Side-chain changes in a minibinder against a Streptomycetaceae restriction endonuclease

The starting design is a 78-residue minibinder that rests its second and third helices against a restriction endonuclease from Streptomycetaceae, or possibly one domain of that enzyme. All structures and binding outcomes here are computed, and none is measured at the bench.

Target sequence: MIGAHKVQRDPEDLLGTQSSRDRGPYEALVSAVLAWKSSHLDDCDHEQIALQMTAHARDLACDVHHHALLLPDHDGRRALAEVVLGDAERILAEPVEATAACVQDRARLIRALYARLDRLTAAFAPPA

Starting design: SPLFSPEKVKSILRELAEKNPSLEELAREVIDLIEEKRGSPSFKREVARIMAEFEKYLKKVSPRYVNLLRRAKRSLMA

In silico complex, binder last:
């Protein structure tokens, strides 16, 4: 393990490691975005927010996936997490567009991923 | 109306929870997952996907309730 050479830029670039720590701000952003009746932002701003939300959703989906794998494959919480992870794969495979709709799709996905994470990490042991 | 009715789907999920207490928590989670999709442009498709996956799950763990779930899906899918 010691002495591994590393291209240090990729692993350190984002490290996308703060998804759970950024929850409050992201939930606020999600709520604001989903309340839009018409967006007042420029295309550039839509794209920037969508890219940020895409990165966050990927990190969050990774967290959800890891927690789901801790449960037995017949556990219902794992089954529902897998549904939402399938949604993430489908939505995040689409190119980012500079539109309010693209931002809102990512917002709904992030909200769904947080809901799954909460169920997977509920304070206490899985019953069976 | 042949239109999709999420309220009917949720009612059947509550009936499932009543009939099988061991599935009560999961049925509530499915209802919550459906509600998280509300407002999506593809809400109907998303609910159909959720119910299809839940049916696959029930087929593995409690197959006697699959017919109840299929009635919800069938009555709502045009």
């Amino acid at each position: 393990m010691i002495g591994a050479h590393k291209v240090q830029r990729d692993p350190e670039d984002l490290l996308g490691t703060q998804s759970s720590r950024d929850r409050g701000p992201y939930e606020a952003l999600v709520s604001a975005v989903l309340a839009w009746k018409s967006s007042h932002l420029d295309d550039c701003d839509h794209e920037q927010i969508a890219l940020q939300m895409t990165a966050h959703a990927r990190d969050l989906a990774c967290d959800v996936h890891h927690h789901a794998l801790l449960l037995p494959d017949h556990d219902g919480r794992r089954a529902l997490a897998e549904v939402v992870l399938g949604d993430a794969e489908r939505i995040l495979a689409e190119p980012v567009e500079a539109t309010a709709a693209c931002v809102q799709d990512r917002a709904r996905l992030i909200r769904a991923l947080y809901a799954r994470l909460d169920r997977l990490t509920a304070a206490f042991a899985p019953p069976a | 109306s042949p239109l999709f009715s999420p309220e009917k789907v949720k009612s059947i999920l509550r009936e499932l929870a009543e009939k099988n207490p061991s599935l009560e928590e999961l049925a509530r989670e499915v209802i919550d997952l459906i509600e998280e999709k509300r407002g999506s442009p593809s809400f109907k498709r998303e609910v159909a996907r959720i119910m299809a996956e839940f049916e696959k799950y029930l087929k593995k763990v409690s197959p006697r309730y699959v017919n109840l779930l299929r009635r919800a899906k069938r009555s709502l899918m045009a």

From binder helix 2, Leu26, Val30 and Leu33 gather around target Leu80, while Glu25, Glu29 and Lys37 form salt bridges. From helix 3, Arg49 pairs with target Asp87, Glu53 lies against target Val83, and Tyr57 reaches the loop around target His74. Each variant is built on the best design so far, called the template, and judged against it.

1. How does the L26Q/P41H variant compare with the template in predicted affinity? Prediction: it falls short. Binder Leu26 sits against target Gly76 and Leu80, while Pro41, in a loop, only grazes target Asp105 and Arg108. The variant has no reliable placement on the target. A polar glutamine may suit the nonpolar patch poorly, but the histidine could also be responsible.

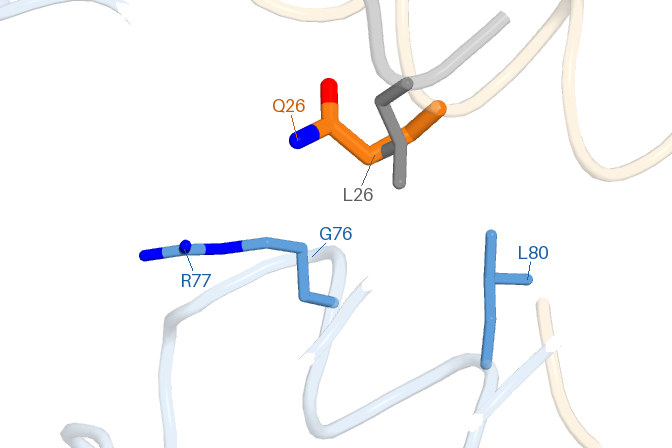
L26Q beside target Gly76, Arg77 and Leu80, with the old side chain gray, the new one orange and target residues blue. These views use one predicted model apiece and draw its polar contacts as dashes; the text goes by what most predictions agree on, which may be fewer bonds.

2. Is R49M an upgrade? Prediction: no, a large downgrade. Binder Arg49 forms a salt bridge with target Asp87, despite lying near the positive target Arg90. With methionine, no dependable binding arrangement emerges. Methionine is long but has neither charge nor hydrogen-bond donors, so arginine's polar tip probably gives more than the nearby like charge costs.

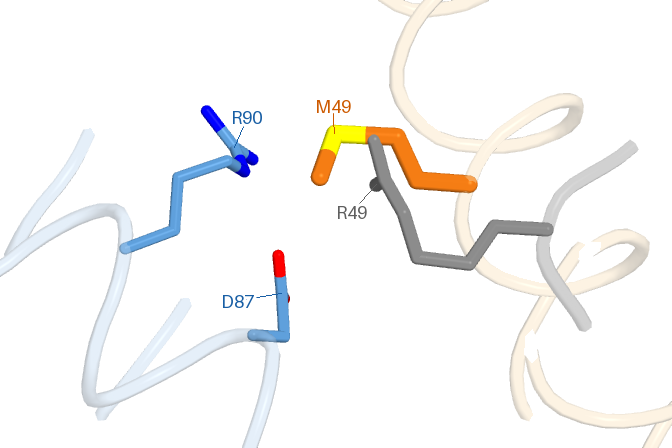
R49M with target Asp87 and Arg90.

3. How would E46L change the binder's engagement with the target? Prediction: it weakens engagement sharply. Binder Glu46, on helix 3, lies close to target Asp87, so removing its negative charge might seem helpful. Yet the leucine variant cannot be placed with confidence. The contacts do not explain this loss.

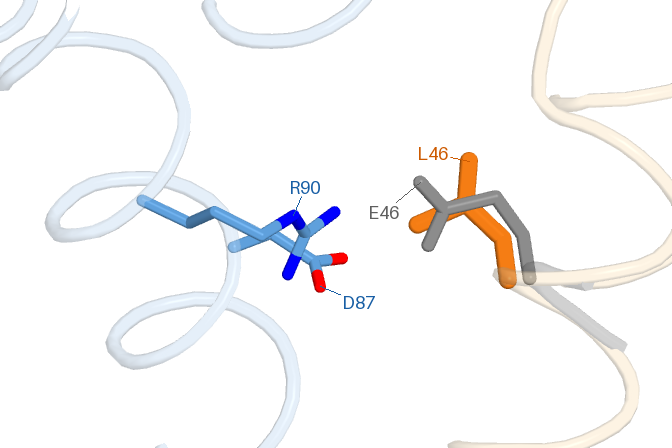
E46L, overlaid on the template's pose, with target Asp87 and Arg90.

4. Is the E29D/V30L/R49I variant expected to bind more tightly than the template? Prediction: no, less tightly. Binder Asp29 keeps the glutamate's salt bridges to target Arg116 and Arg119, and Leu30 meets target Leu80 as valine does. Binder Ile49, however, gives up the bridge to target Asp87 and only brushes target Arg90. That makes position 49 the likeliest cause, though three changes arrive together.

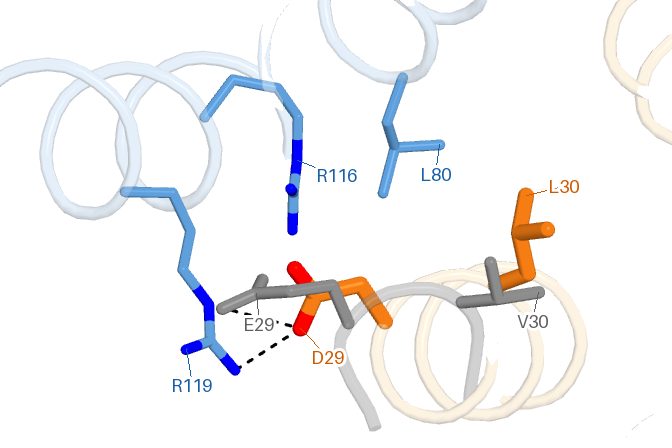
E29D and V30L with target Leu80, Arg116 and Arg119.

5. Could E29Q/E46W boost binding? Prediction: no, binding likely stays level, and the template is kept. Binder Gln29 loses both salt bridges and the contact with target Leu80, but still leans on target Arg119. Binder Trp46 replaces a like-charge encounter with packing against target Val83 and Asp87. Elsewhere, binder Asp32 gains a bridge to target Arg119, and binder Glu36 meets target Ala112. Gains and losses may cancel.

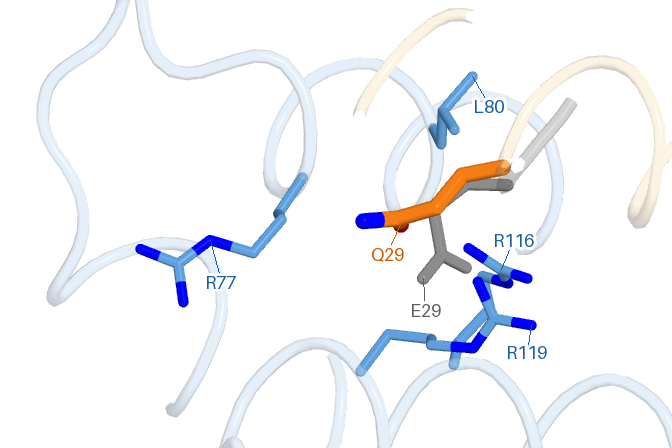
E29Q with target Arg77, Leu80, Arg116 and Arg119.

6. How does R49Q rate as a change to binding? Prediction: harmful, most likely. Where binder Arg49 bridges to target Asp87, glutamine makes no lasting contact. It can donate hydrogen bonds, but it is shorter and neutral. Taken with the methionine result, this suggests that neither polarity nor a long chain alone replaces arginine.

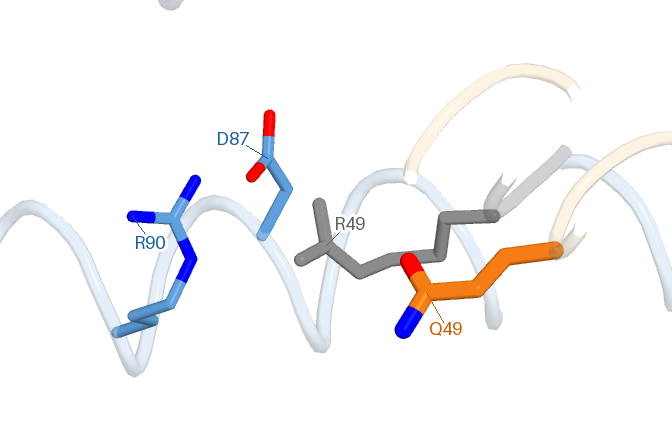
R49Q with target Asp87 and Arg90.

7. Where does E29A/P41D/E53T stand against the template in predicted affinity? Prediction: far below it. Alanine removes binder Glu29's bridges to target Arg116 and Arg119. Aspartate puts a charge in the binder loop near target Asp105 and Arg108, and threonine shortens the side chain lying on target Val83. No trustworthy complex results, and the blame cannot be divided.

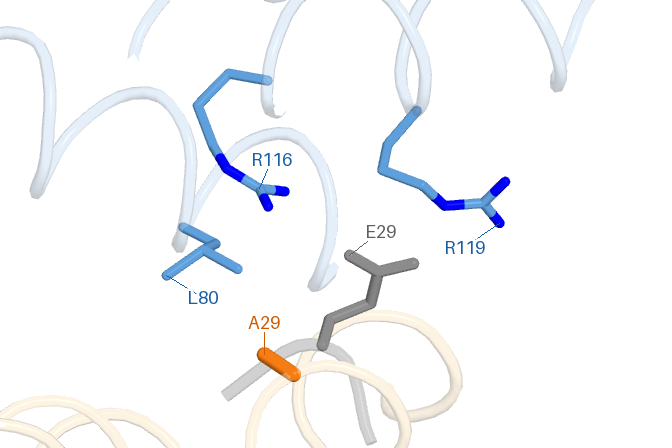
E29A with target Leu80, Arg116 and Arg119.

8. Would L26Y/R49Q be an upgrade? Prediction: no, a steep downgrade. The variant finds no convincing position on the target. R49Q is already unfavorable alone, and the larger loss here suggests that binder Tyr26 adds to the damage. Its ring may fit poorly where leucine nestles against target Gly76 and Leu80.

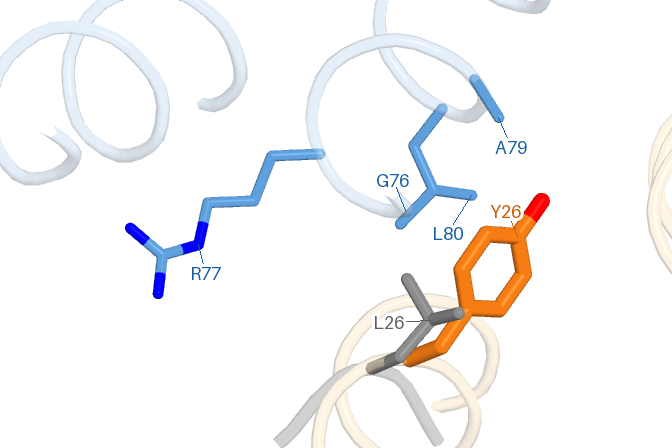
L26Y with target Gly76, Arg77, Ala79 and Leu80.

9. What does E46P do to engagement? Prediction: it weakens it. Proline removes the like charge near target Asp87 but makes no persistent contact itself. Binder Glu25 also loses its bridge to target Arg119, and binder Tyr57 its hydrogen bond to the backbone of target Gly76. Proline disrupts helical hydrogen bonding, so a disturbed helix 3 could explain these distant losses.

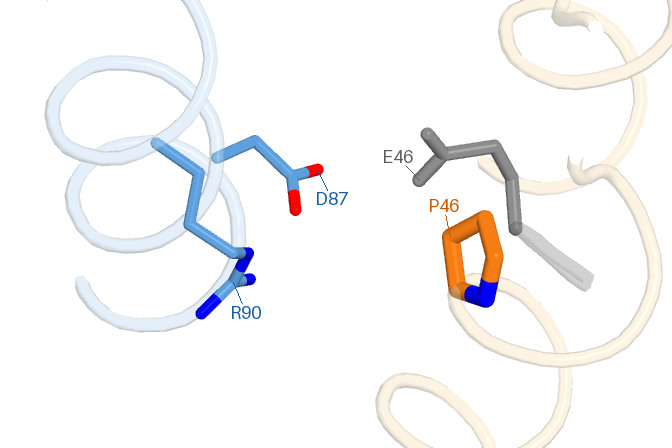
E46P with target Asp87 and Arg90.

10. Should the E29L/L33F/E46Q variant bind more tightly than the template, as modelled? Prediction: no, much less tightly. Leucine takes away the binder acid facing target Arg116 and Arg119, phenylalanine enlarges the side chain on target Leu80 and Val84, and glutamine neutralizes the charge near target Asp87. The variant's placement is uncertain. Lost salt bridges and crowding are both plausible causes.

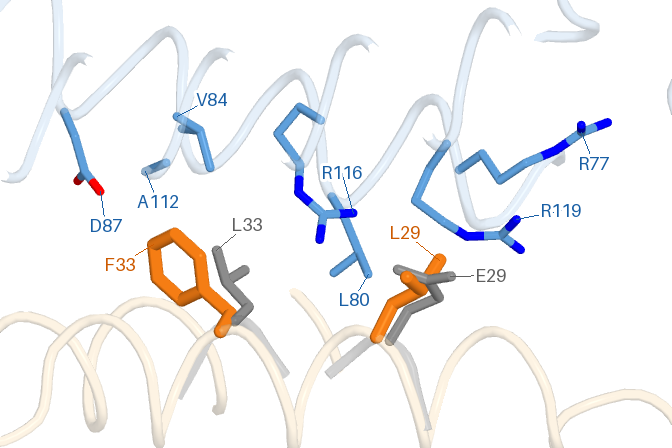
E29L and L33F, overlaid on the template's pose, with target residues including Leu80, Val84, Arg116 and Arg119.

11. Might E29D boost binding? Prediction: yes, it likely does, and this variant becomes the template. Binder Asp29 preserves the packing on target Leu80 and Arg119 and the bridges to target Arg116 and Arg119. Binder Asp32 now pairs with target Arg119, while binder Glu25 lets go. The shorter acid may arrange this charged cluster better. Its success alone also points to the other two changes as the trouble in variant 4.

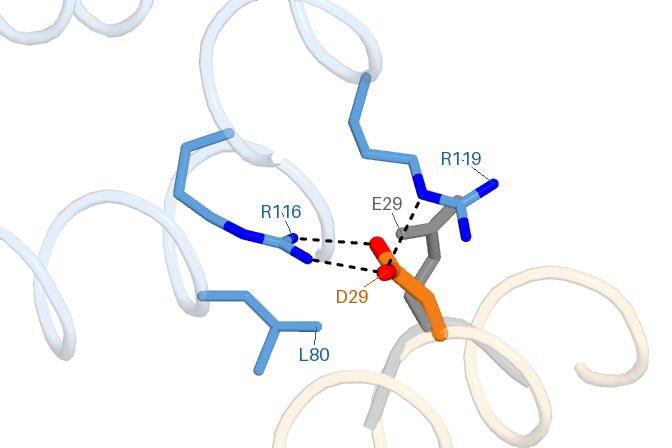
E29D with target Leu80, Arg116 and Arg119.

12. How should V30F/R49K be rated for binding? Prediction: very harmful, most likely. In this template, binder Arg49 bridges to target Asp87, hydrogen-bonds to the backbone of target Val83 and rests against target Arg90. Lysine keeps the charge but lacks arginine's flat, multi-donor tip, while phenylalanine at binder position 30 may crowd target Leu80. Either could explain why no credible complex emerges.

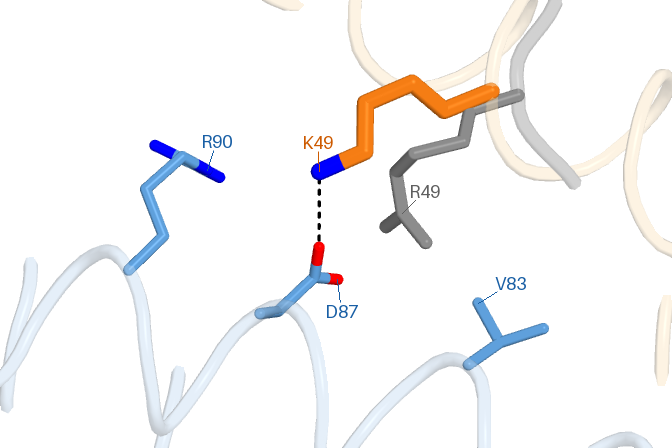
R49K with target Val83, Asp87 and Arg90.

13. How does S62A/N67G/L69V compare with the template in expected affinity? Prediction: it outperforms the template, and all three changes carry forward. Binder position 62 lies in a loop and positions 67 and 69 in helix 4, and none keeps contact with the target before or after. Binder Ser40 newly touches target Arg108. An indirect effect on the fold is possible, but the contacts offer no clear explanation.

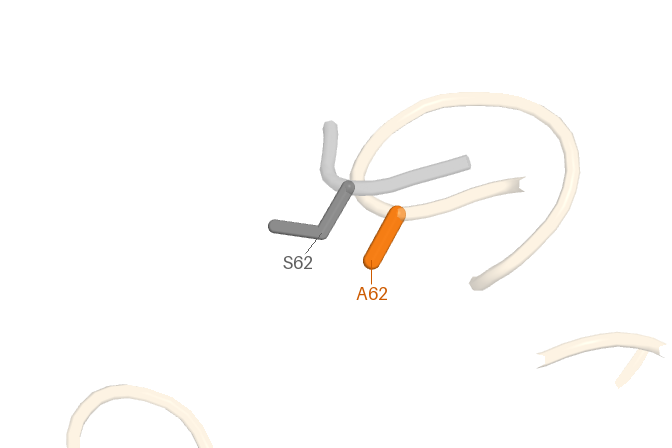
S62A, with no target residue near enough to be drawn.

14. Does E36G/E46G/Y57W count as an upgrade? Prediction: no, a severe downgrade. In the template, binder Glu36 makes a backbone hydrogen bond to target Arg111, and binder Glu46 has no stable contact. Binder Tyr57 hydrogen-bonds to the backbone of target His74 and Gly76. The variant cannot be positioned reliably. Two glycines may loosen the binder's helices, and tryptophan lacks tyrosine's hydroxyl and needs more room.

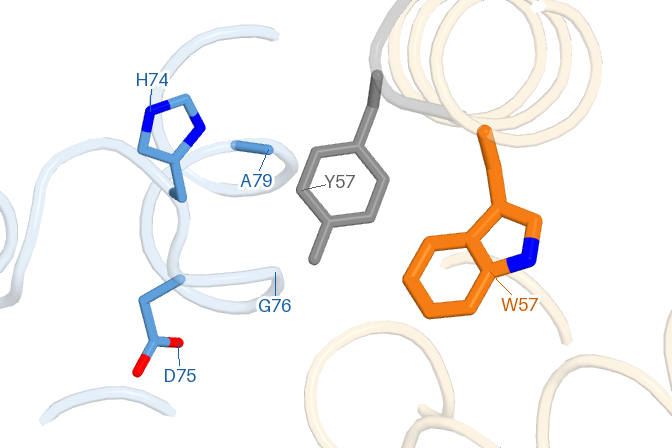
Y57W, overlaid on the template's pose, with target His74, Asp75, Gly76 and Ala79.

15. How would E53A/Y57N/K60R alter engagement? Prediction: it strengthens engagement, giving a new template. On helix 3, binder Ala53 only skims target Ala79 and Val83, where glutamate rests on the latter. Binder Asn57 keeps a hydrogen bond to the backbone of target His74 but gives up tyrosine's other contacts. Binder Arg60, unlike the unengaged lysine, bridges to target Asp73 and lies against target His74.

Binder Val61 also reaches target His74 and binder Leu33 regains target Leu80, while binder Ser40 leaves target Arg108. Smaller side chains may let the helix settle toward the target loop, though no single change can take the credit.

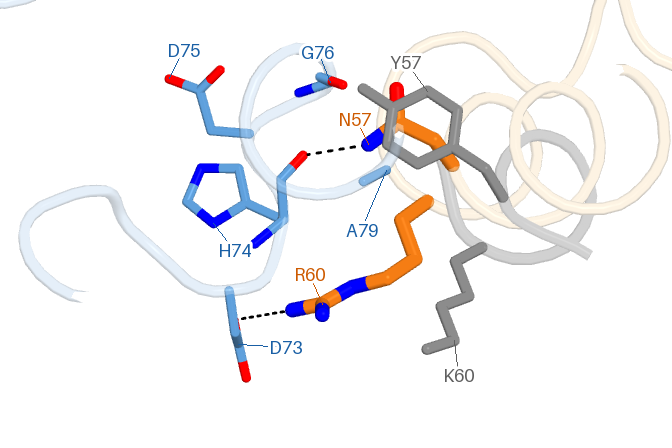
Y57N and K60R with target Asp73, His74, Asp75, Gly76 and Ala79.

16. Is the E36F variant predicted to bind more tightly than the template? Prediction: no, less tightly. On helix 2, binder Phe36 trades the backbone hydrogen bond to target Arg111 for packing against target Val84, Asp87, Ile91, Arg108, Leu109 and Ala112. That looks generous, but the binder now sits differently. The ring may win its contacts at the expense of a better overall fit.

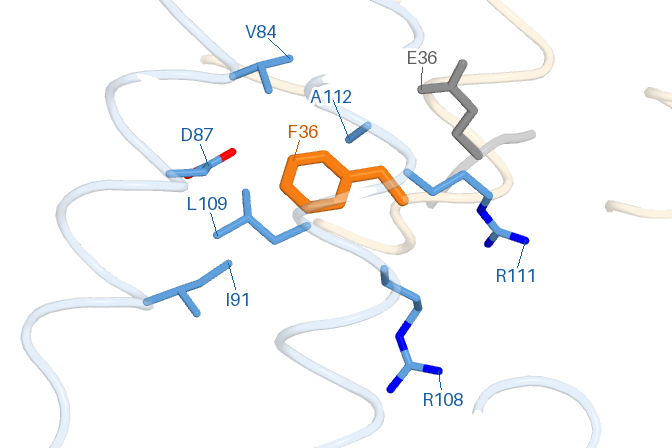
E36F with target Val84, Asp87, Ile91, Arg108, Leu109, Arg111 and Ala112.

17. Could L26K/R49M/V61Y improve binding? Prediction: no, it likely reduces binding greatly. Binder Lys26 brings a charge to the patch at target Gly76 and Leu80, and binder Tyr61 adds bulk where valine meets target His74. Methionine, already unfavorable in the starting design, replaces binder Arg49, which here rests on target Arg90 without bridging to target Asp87. No secure arrangement is found, and any of the three may contribute.

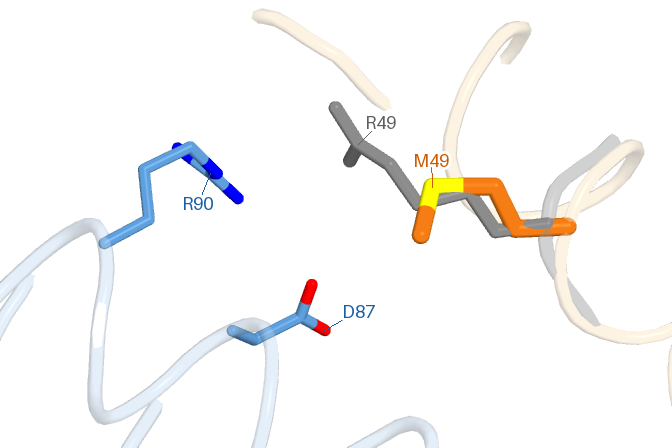
R49M with target Asp87 and Arg90.

18. How does A27V/E36A rate as a change to binding? Prediction: beneficial, most likely, and both changes are kept. Binder position 27, on helix 2, stays clear of the target with either side chain. Binder Ala36 loses the backbone hydrogen bond to target Arg111 and forms no lasting contact. Alanine favors helices and takes little room, which may help, but the contacts do not account for the gain.

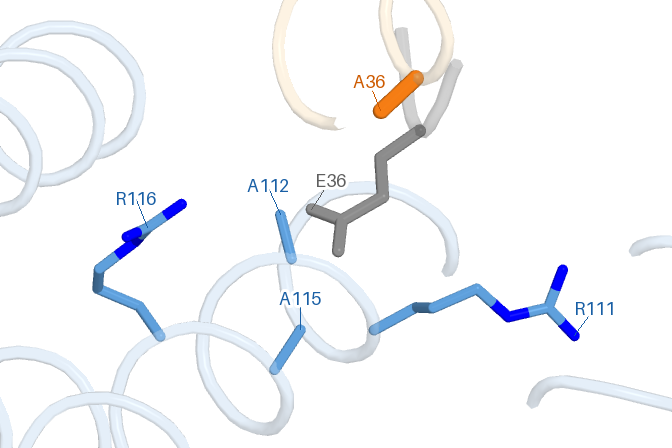
E36A with target Arg111, Ala112, Ala115 and Arg116.

The best design overall is variant 18, carrying A27V/E29D/E36A/E53A/Y57N/K60R/S62A/N67G/L69V. It has a confidently modelled interface and is predicted to bind far better than the starting design.

Final design: SPLFSPEKVKSILRELAEKNPSLEELVRDVIDLIEAKRGSPSFKREVARIMAAFEKNLKRVAPRYVGLVRRAKRSLMA

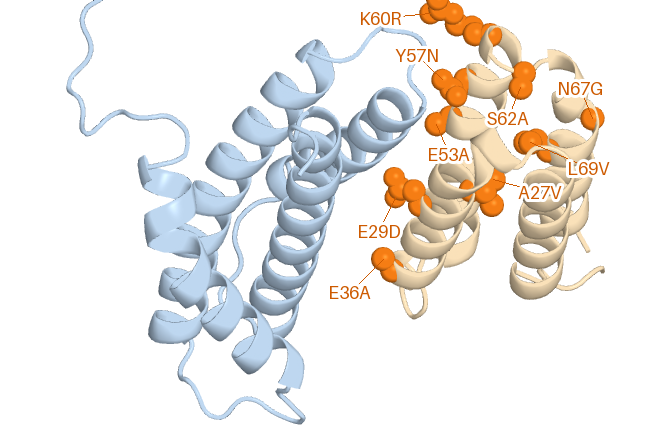
The whole final complex, with the target pale blue, the binder pale orange and side chains that differ from the start as orange spheres.

What does this target want from a binder? The predictions favor moderate-sized aliphatic side chains around target Leu80, supplied by binder Leu26, Val30 and Leu33. Beside them, they favor acids: binder Asp29 pairs with target Arg116 and Arg119, and binder Asp32 with the latter. Binder Lys37 supplies a positive partner for target Asp87. Arginine is preferred at binder position 49, although it ends up against target Arg90, so its original salt bridge is probably only part of its value. At the target loop, the favored combination is binder Asn57, Arg60 and Val61 around target His74, with the arginine reaching target Asp73 and a small alanine at binder position 53.

The predictions discourage replacing binder Arg49, putting phenylalanine at position 36, and putting leucine or proline at position 46, despite the like charge that Glu46 faces. Aromatics at binder positions 26, 30 and 33, polar residues at 26 and glycines at 36 and 46 also look unpromising, though they appear only alongside other changes.